Designing a minibinder for an AraC effector-binding domain protein

The target is an AraC effector-binding domain-containing protein from Eubacteriales, possibly a single domain of it.

Target sequence: MEIKLVNRDEITIGGNVVETSLDTCEKDLNELWNNFRYKSFDTVNLESNNGLYGLMWYTQDHRYCYLLGKEIRAKGENLDSLIIKKVPAARYAVVSVPKDMSIVQAWTLFFENVLPKNGYIPDSEHGLYFEYYDNEGYKTCELWTPVIEKKC

Starting binder, 89 residues: NPYSNGSSDAASQAGNDPRYNRKGMAEMQVAYIGAELKNDKVKEKLKDYAKEIDEAYELYEKIRAGKATEEEKKELYDKADELFEKYRQ

Predicted structure:
């Protein structure tokens, strides 16, 4: 997987969230994805060319949160049914998931091999990483991790 | 339509359907934990917890070697959660 560095401004994601644990995350994420409804966004003011985001972070009371949603404009109506999460402005390392590799295998390779091989470490102050899916019926997935350079 | 995210094409046939492609999600989180335990900025901020970091890293290595029990995997997850909670304070 080839790495791309992207500086991105803060984005606001609205969607459905599950709080889960490493024991149950496979089941809980499968349920979240199966229950996801694009109709939930019919009355929401979306950003143009908006794909689907899978946001991941830790909470104090739970090991793992996953939010499945879309980038929204802050002044949209009918936001009451959505959980809103702000993704901080940061420098991101980005990779495309190869079509012959599962997304979980791609994440594992990204953290264990691709990042360190290219001189990057996760930006732990940020703590939020995500998947991005093209919403036009195409099968692409990108993995986004906030990074800092290792000191030389 | 739960499949309207574009997963109905060649990607879903290649095993990239995100609804069915979450097998091994715990292993991905182990990889993330390992990257953070090696992170020099994490180690510096948590220098008073160096023993706990070393213990967690030994569990990580045991898991990566395929030698850990399910209880040892849970032990890593609990240790990592405690350490990262302290890191965020």
């Amino acid at each position: 997987m080839e790495i791309k560095l992207v500086n991105r401004d803060e984005i606001t994601i609205g969607g459905n969230v599950v709080e889960t644990s490493l024991d149950t995350c496979e089941k809980d994420l499968n349920e979240l994805w199966n229950n996801f409804r694009y109709k939930s966004f019919d009355t929401v003011n979306l950003e143009s060319n908006n794909g689907l985001y899978g946001l991941m972070w830790y909470t104090q009371d739970h090991r793992y949160c996953y939010l499945l949603g879309k980038e929204i404009r802050a002044k949209g109506e009918n936001l009451d049914s959505l959980i809103i999460k702000k993704v901080p402005a940061a420098r991101y390392a980005v990779v495309s998931v190869p079509k012959d590799m599962s997304i979980v295998q791609a994440w594992t390779l990204f953290f264990e091999n691709v990042l360190p091989k290219n001189g990057y470490i996760p930006d732990s102050e940020h703590g939020l990483y995500f998947e991005y899916y093209d919403n036009e019926g195409y099968k692409t997935c990108e993995l986004w991790t906030p990074v800092i350079e290792k000191k030389c | 339509n739960p499949y309207s995210n574009g997963s109905s094409d060649a990607a879903s046939q290649a095993g990239n359907d995100p609804r069915y492609n979450r097998k091994g999600m715990a292993e991905m989180q182990v990889a993330y934990i390992g990257a953070e335990l090696k992170n020099d900025k994490v180690k510096e901020k948590l220098k008073d917890y160096a023993k706990e970091i070393d213990e967690a890293y030994e569990l990580y290595e045991k898991i990566r070697a395929g030698k850990a029990t399910e209880e040892e995997k849970k032990e890593l997850y609990d240790k990592a959660d405690e350490l990262f909670e302290k890191y965020r304070q």

The site spans helices, strands and loops, mixing aromatic target residues (W33, Y58, W107, F111) with acidic ones (E26, E112, E131). All structures are computed, and each effect on binding is a prediction drawn from the modelled interface, not a measurement.

Each design makes three edits to the current lead, the best binder so far. Edits always refer to the binder, and target residues are marked as such.

Design 1. True or false: relative to the starting binder, E27->P, K41->Q and A80->L would favor binding. Result: False; they are predicted to disfavor it strongly. No reliable pose emerges. Before the edits, K41 rests against target I148, E27 only grazes target T108, and A80 has no steady partner. Proline may disrupt helix 2, which lies along the site, though its effect is not isolated.

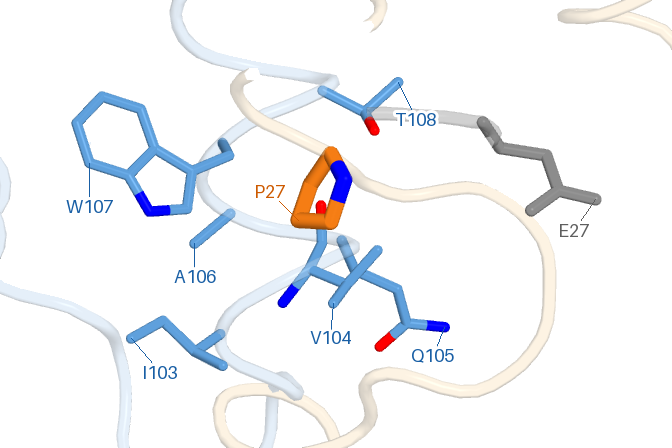
E27->P laid onto the earlier pose near target V104, W107 and T108, with the old side chain gray, the new one orange and target residues blue. Dashes in these pictures mark polar contacts in a single prediction; the description keeps to bonds found in a majority of the models.

Design 2. With S7->P, S8->D and D40->Q, would you expect a stronger or weaker binder? Result: Stronger, by prediction, and this becomes the current lead. None of the old residues has a steady contact. Loop residue D8 now brushes target F36 and R37, and Q40 in helix 3 brushes target K151, while P7 stays free. Such light contacts do not explain the gain.

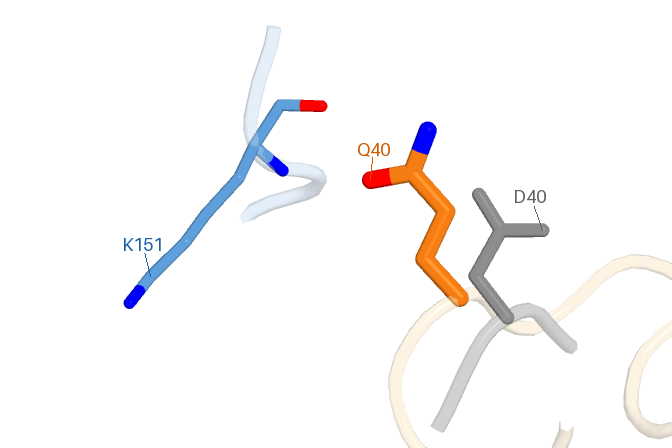
D40->Q beside target K151.

Design 3. Do A14->L, G15->A and Q29->M strengthen or weaken the complex? Result: Neither, as modelled, so the edits are dropped. In helix 1, L14 reaches beyond target W33 to target Y133 and Y138, and A15 settles against target W33 and N34. In helix 2, M29 keeps glutamine's packing with target L22 and Y58 but loses the hydrogen bond to that tyrosine. Gains and losses may cancel.

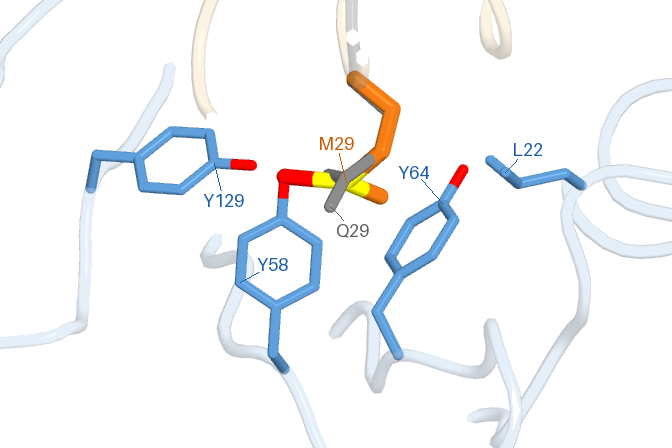
Q29->M with target L22, Y58, Y64 and Y129.

Design 4. True or false: relative to the current lead, D8->S, M25->Y and A31->D would favor binding. Result: False; predicted binding is far weaker. The binder finds no dependable placement. In the current lead's helix 2, M25 lies against target C25 and Y64, and A31 against target T108 and E112. A rigid ring may fit poorly at 25, and aspartate at 31 may repel the target's glutamate.

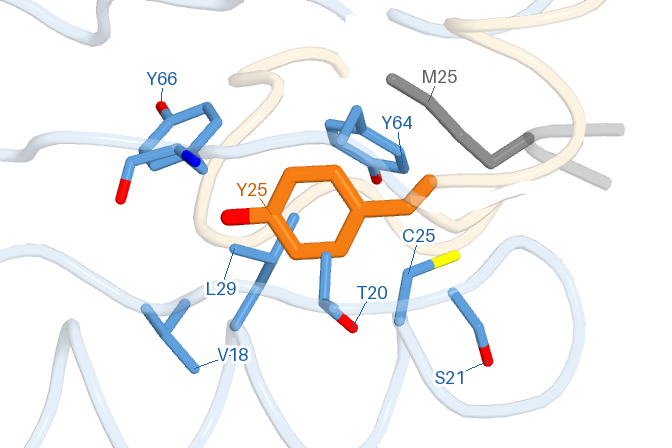
M25->Y laid onto the earlier pose, with target C25, L29, Y64 and Y66.

Design 5. If Y20->E, K23->W and M25->T are made, is the binder stronger or weaker? Result: Much weaker in the prediction, with no trustworthy pose. Loop residue Y20 ordinarily contacts target I103, Y133 and C141 and hydrogen-bonds to the backbone of target K139, whereas K23 is peripheral. Glutamate probably cannot replace that ring, and threonine may be too short to stand in for M25.

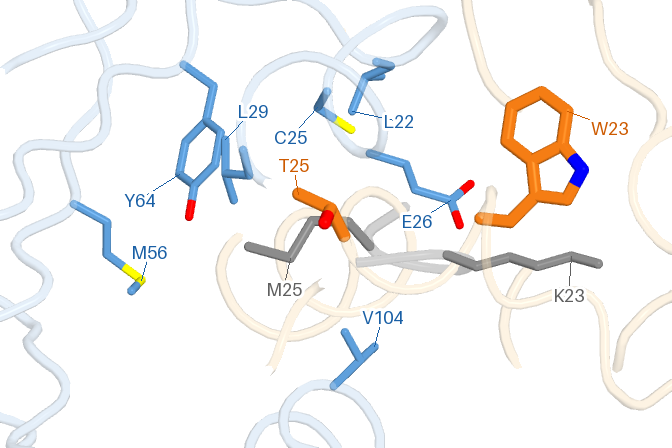
M25->T and K23->W with target C25, E26, Y64 and V104.

Design 6. Do N16->H, Q40->W and Y87->V strengthen or weaken the complex? Result: They weaken the modelled complex. The pose shifts, and position 16 in helix 1 moves from the fringe of target N30 and N34 to target K99, M101 and K139. In helix 5, V87 loses tyrosine's hydrogen bond to target E125, while W40 finds no steady partner. The new contacts apparently fail to repay those lost.

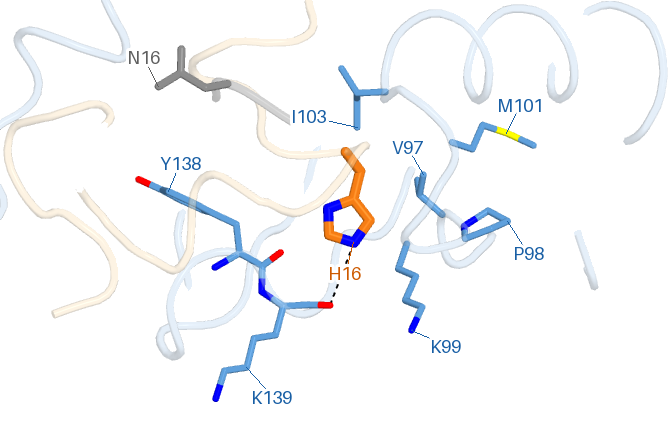
N16->H with target K99, M101 and K139, the old binder laid onto the new pose.

Design 7. True or false: M28->Q, Q29->M and Q40->D would improve on the current lead's binding. Result: True, as computed, and this becomes the current lead. In helix 2, Q28 gives up methionine's contacts with target M56 and Y129, stays against target W107 and gains a backbone hydrogen bond to target T108. M29 sits against target L22 and Y58, and the restored D40 remains peripheral. Elsewhere, binder G15 and N16 gain hydrogen bonds to target N30. Since Q29->M also appears in the neutral design 3, the benefit may depend on its companions.

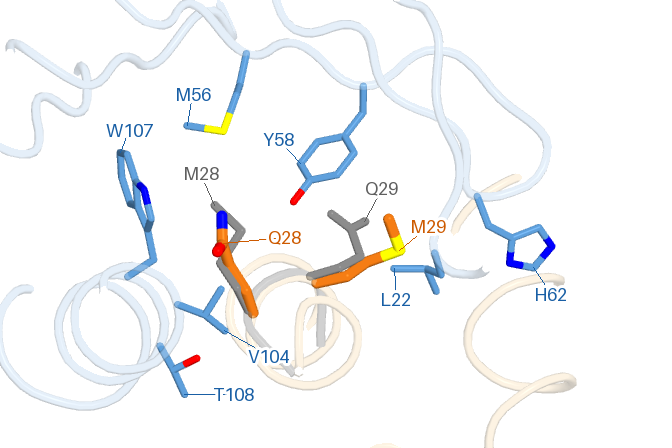
M28->Q and Q29->M with target L22, Y58, W107 and T108.

Design 8. Would R19->M, N21->A and R22->F give a stronger or weaker binder? Result: A far weaker one is predicted, with no settled pose. In the current lead, loop residue R22 forms a salt bridge with target E131 and hydrogen bonds with target Y66 and Y133, which phenylalanine's side chain cannot do. Its neighbors may matter too: N21 bonds to target E26, and R19 to the backbone of target I103 and K139.

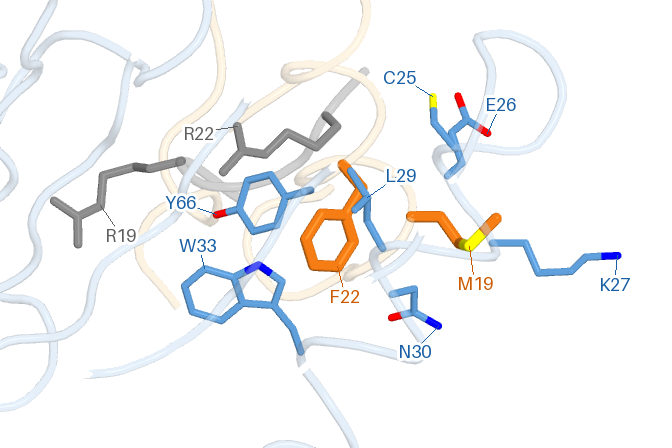
R22->F and R19->M with target E26, L29, W33 and Y66.

Design 9. Do Y3->W, N16->Y and M25->R strengthen or weaken the complex? Result: They are predicted to weaken it greatly. The binder's placement becomes uncertain. Y3 is marginal in the current lead, but N16 hydrogen-bonds to target N30 and N34, and M25 nestles among target L22, C25 and Y64. Charge in that largely nonpolar patch is plausibly costly, as is bulk at 16.

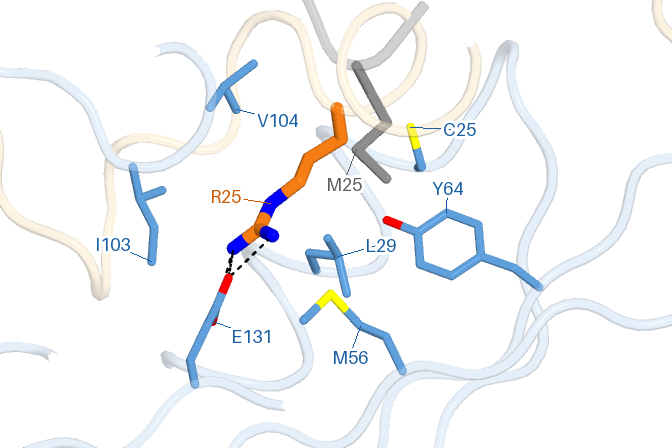
M25->R with target C25, L29, M56 and Y64.

Design 10. True or false: relative to the current lead, Y3->R, G6->W and A26->L would favor binding. Result: False; they are expected to disfavor it. All three turn glancing contacts into closer ones: R3 bonds to the backbone of target F41, D42 and V44, W6 meets target E136 and G137, and L26 meets target L22. However, binder A10 and A11 leave target Y138, suggesting that the rearranged N-terminal loop unseats helix 1.

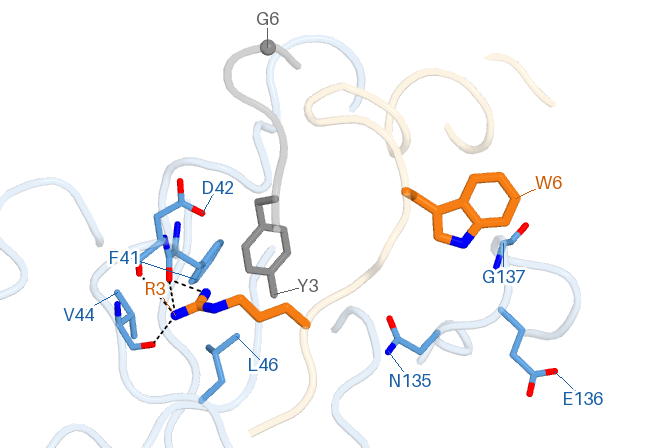
Y3->R and G6->W with target F41, D42, E136 and G137, the old binder laid onto the new pose.

Design 11. With N16->Y, M25->W and A31->Q, would you call the binder stronger or weaker? Result: Far weaker, as modelled. It docks differently, with W25 at target S81, Q31 at target V18 and E19, and Y16 unengaged. The small A31 normally fits against target T108, F111 and E112, so enlarging both it and M25 may crowd helix 2 out of its site.

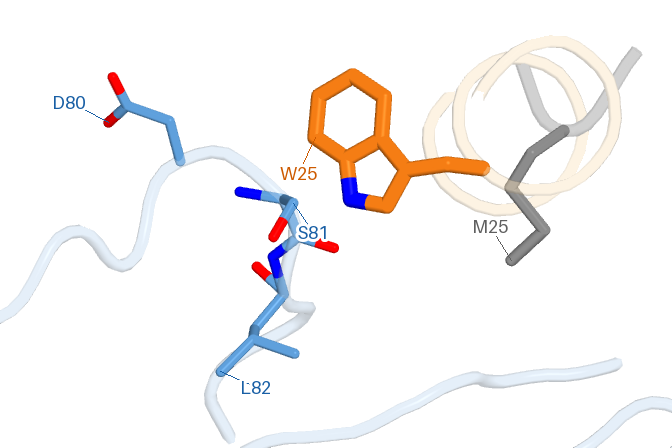
M25->W with target D80, S81 and L82, the old binder laid onto the new pose.

Design 12. Do R22->Y, E27->I and R88->H strengthen or weaken the complex? Result: They weaken it sharply in the prediction, leaving no credible pose. E27 and R88 only skim target T108 and T59 respectively, making R22 the likeliest source of the loss. Tyrosine can donate a hydrogen bond but has no positive charge for target E131.

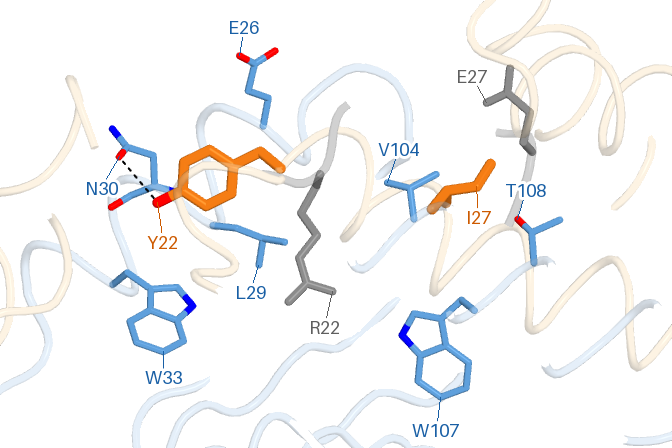
R22->Y and E27->I with target E26, L29, W107 and T108.

Design 13. True or false: Y3->K, R19->Y and D81->K would favor binding over the current lead. Result: False; computed binding is much weaker. The pose shifts, and Y19 lies against target W33, R37 and Y138 instead of bonding to the backbone of target I103 and K139. In helix 5, K81 removes a like-charge pairing with target D61 but loses hydrogen bonds to the backbone of target D61 and H62. Either loss could contribute; K3 has no steady contact.

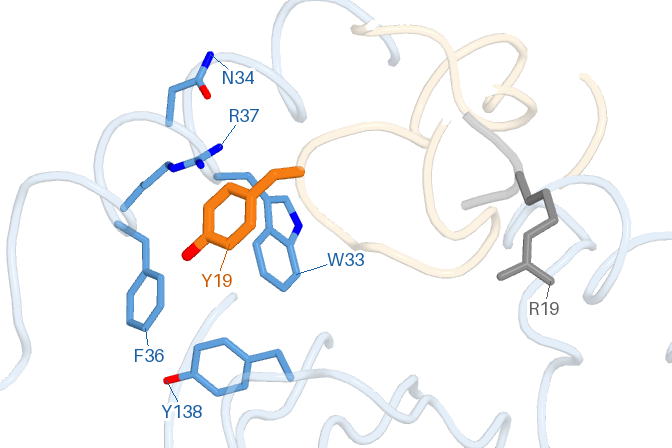
R19->Y with target W33, R37 and Y138, the old binder laid onto the new pose.

Design 14. If G15->M, Y32->A and V42->T are made, is the binder stronger or weaker? Result: Much weaker, by prediction. In helix 2, A32 still touches target F111 but no longer reaches target Y58. M15 lies against target N30 and W33 in place of glycine's backbone hydrogen bond, and T42 loses a faint contact with target S124. Both the missing ring and a disturbed helix 1 are plausible causes.

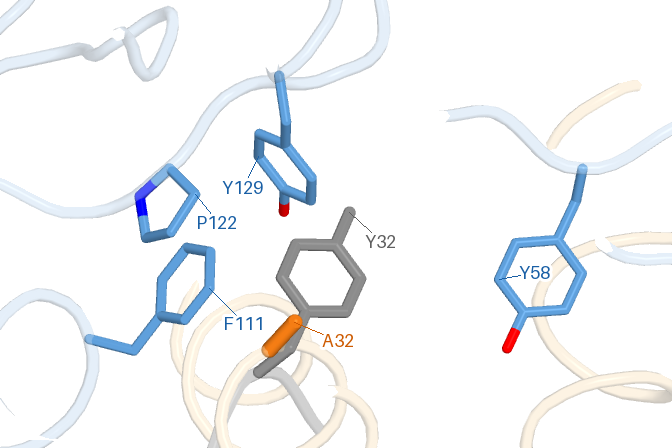
Y32->A with target Y58, F111, P122 and Y129.

Design 15. Do R22->S, K41->R and R64->K strengthen or weaken the complex? Result: They are computed to weaken it severely. No convincing pose remains. The edits at 41 and 64, near target I148 and E112, conserve charge, whereas serine has neither the length nor the charge to pair with target E131. This again points to R22 without isolating it.

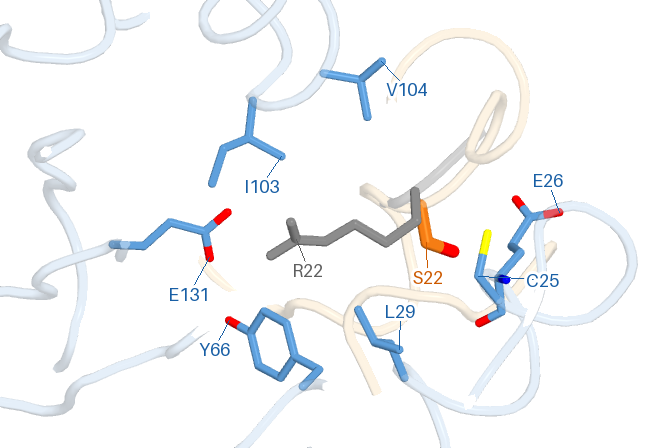
R22->S laid onto the earlier pose, with target L29, Y66, I103 and E131.

Design 16. True or false: relative to the current lead, Y20->R, R64->M and D81->E would favor binding. Result: False; predicted binding falls steeply. In a shifted pose, R20 rests on target W33, abandoning tyrosine's place against target Y133 and C141. E81 touches target H62 without aspartate's hydrogen bonds, and M64 stays marginal. The losses at 20 and 81 are the likelier causes.

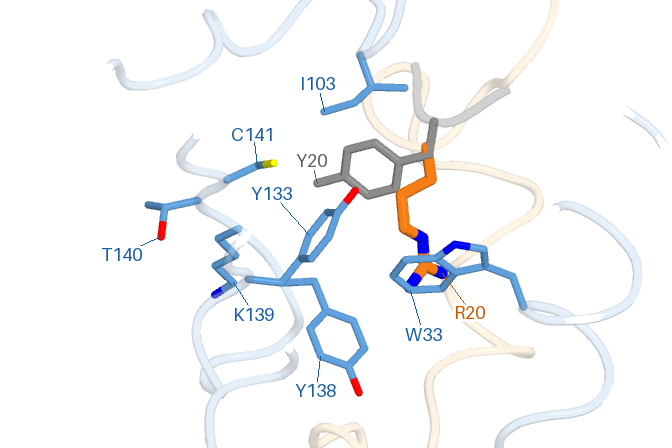
Y20->R with target W33, Y133, K139 and C141.

Design 17. Would E27->H, Y32->W and R64->K make a stronger or weaker binder? Result: A far weaker one, as modelled. W32 keeps target Y58 and F111 and adds target Y129, K64 meets target E112, and H27 has no steady partner. Yet the pose shifts, and binder A10, A11 and A14 lose packing around target G137 and Y138. The larger ring may displace the binder, but the local contacts alone do not explain the drop.

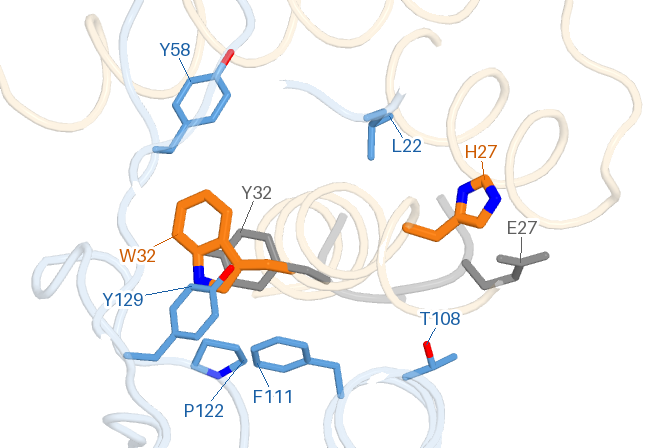
Y32->W and E27->H with target Y58, T108, F111 and Y129.

Design 7 is the best overall and is predicted to bind far better than the start. It carries S7->P, S8->D, M28->Q and Q29->M, with position 40 back to aspartate.

Final sequence: NPYSNGPDDAASQAGNDPRYNRKGMAEQMVAYIGAELKNDKVKEKLKDYAKEIDEAYELYEKIRAGKATEEEKKELYDKADELFEKYRQ

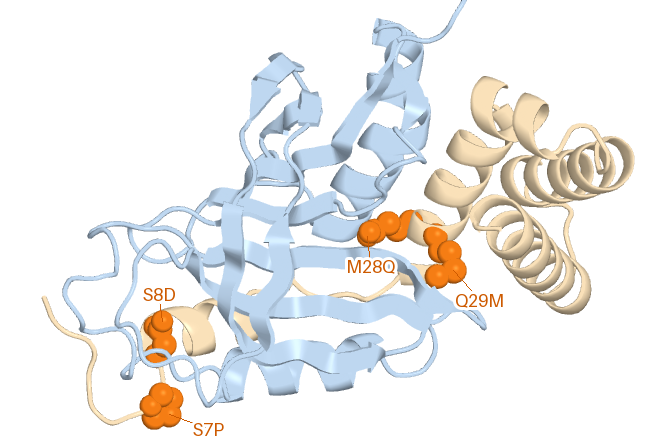
The final complex, with the target pale blue, the binder pale orange and side chains that differ from the start as orange spheres.

What does this target want from a binder? Because edits come in groups, each preference is an inference. The predictions favor a loop with arginine at 22 for target E131, Y66 and Y133, tyrosine at 20 against target Y133 and C141, and R19 bonded to the target's backbone. On helix 2 they favor flexible, nonpolar methionine at 25, glutamine at 28 together with methionine at 29, a small alanine at 31, and tyrosine at 32 against target Y58 and F111. Hydrogen bonds from binder N16, D81 and Y87 appear to support this core.

The predictions argue against replacing R22, putting charge at 20, 25 or 31, enlarging 16, or resizing 25 or 32. They also discourage adding bulk just to gain contacts, since a new contact can come at the cost of the existing fit.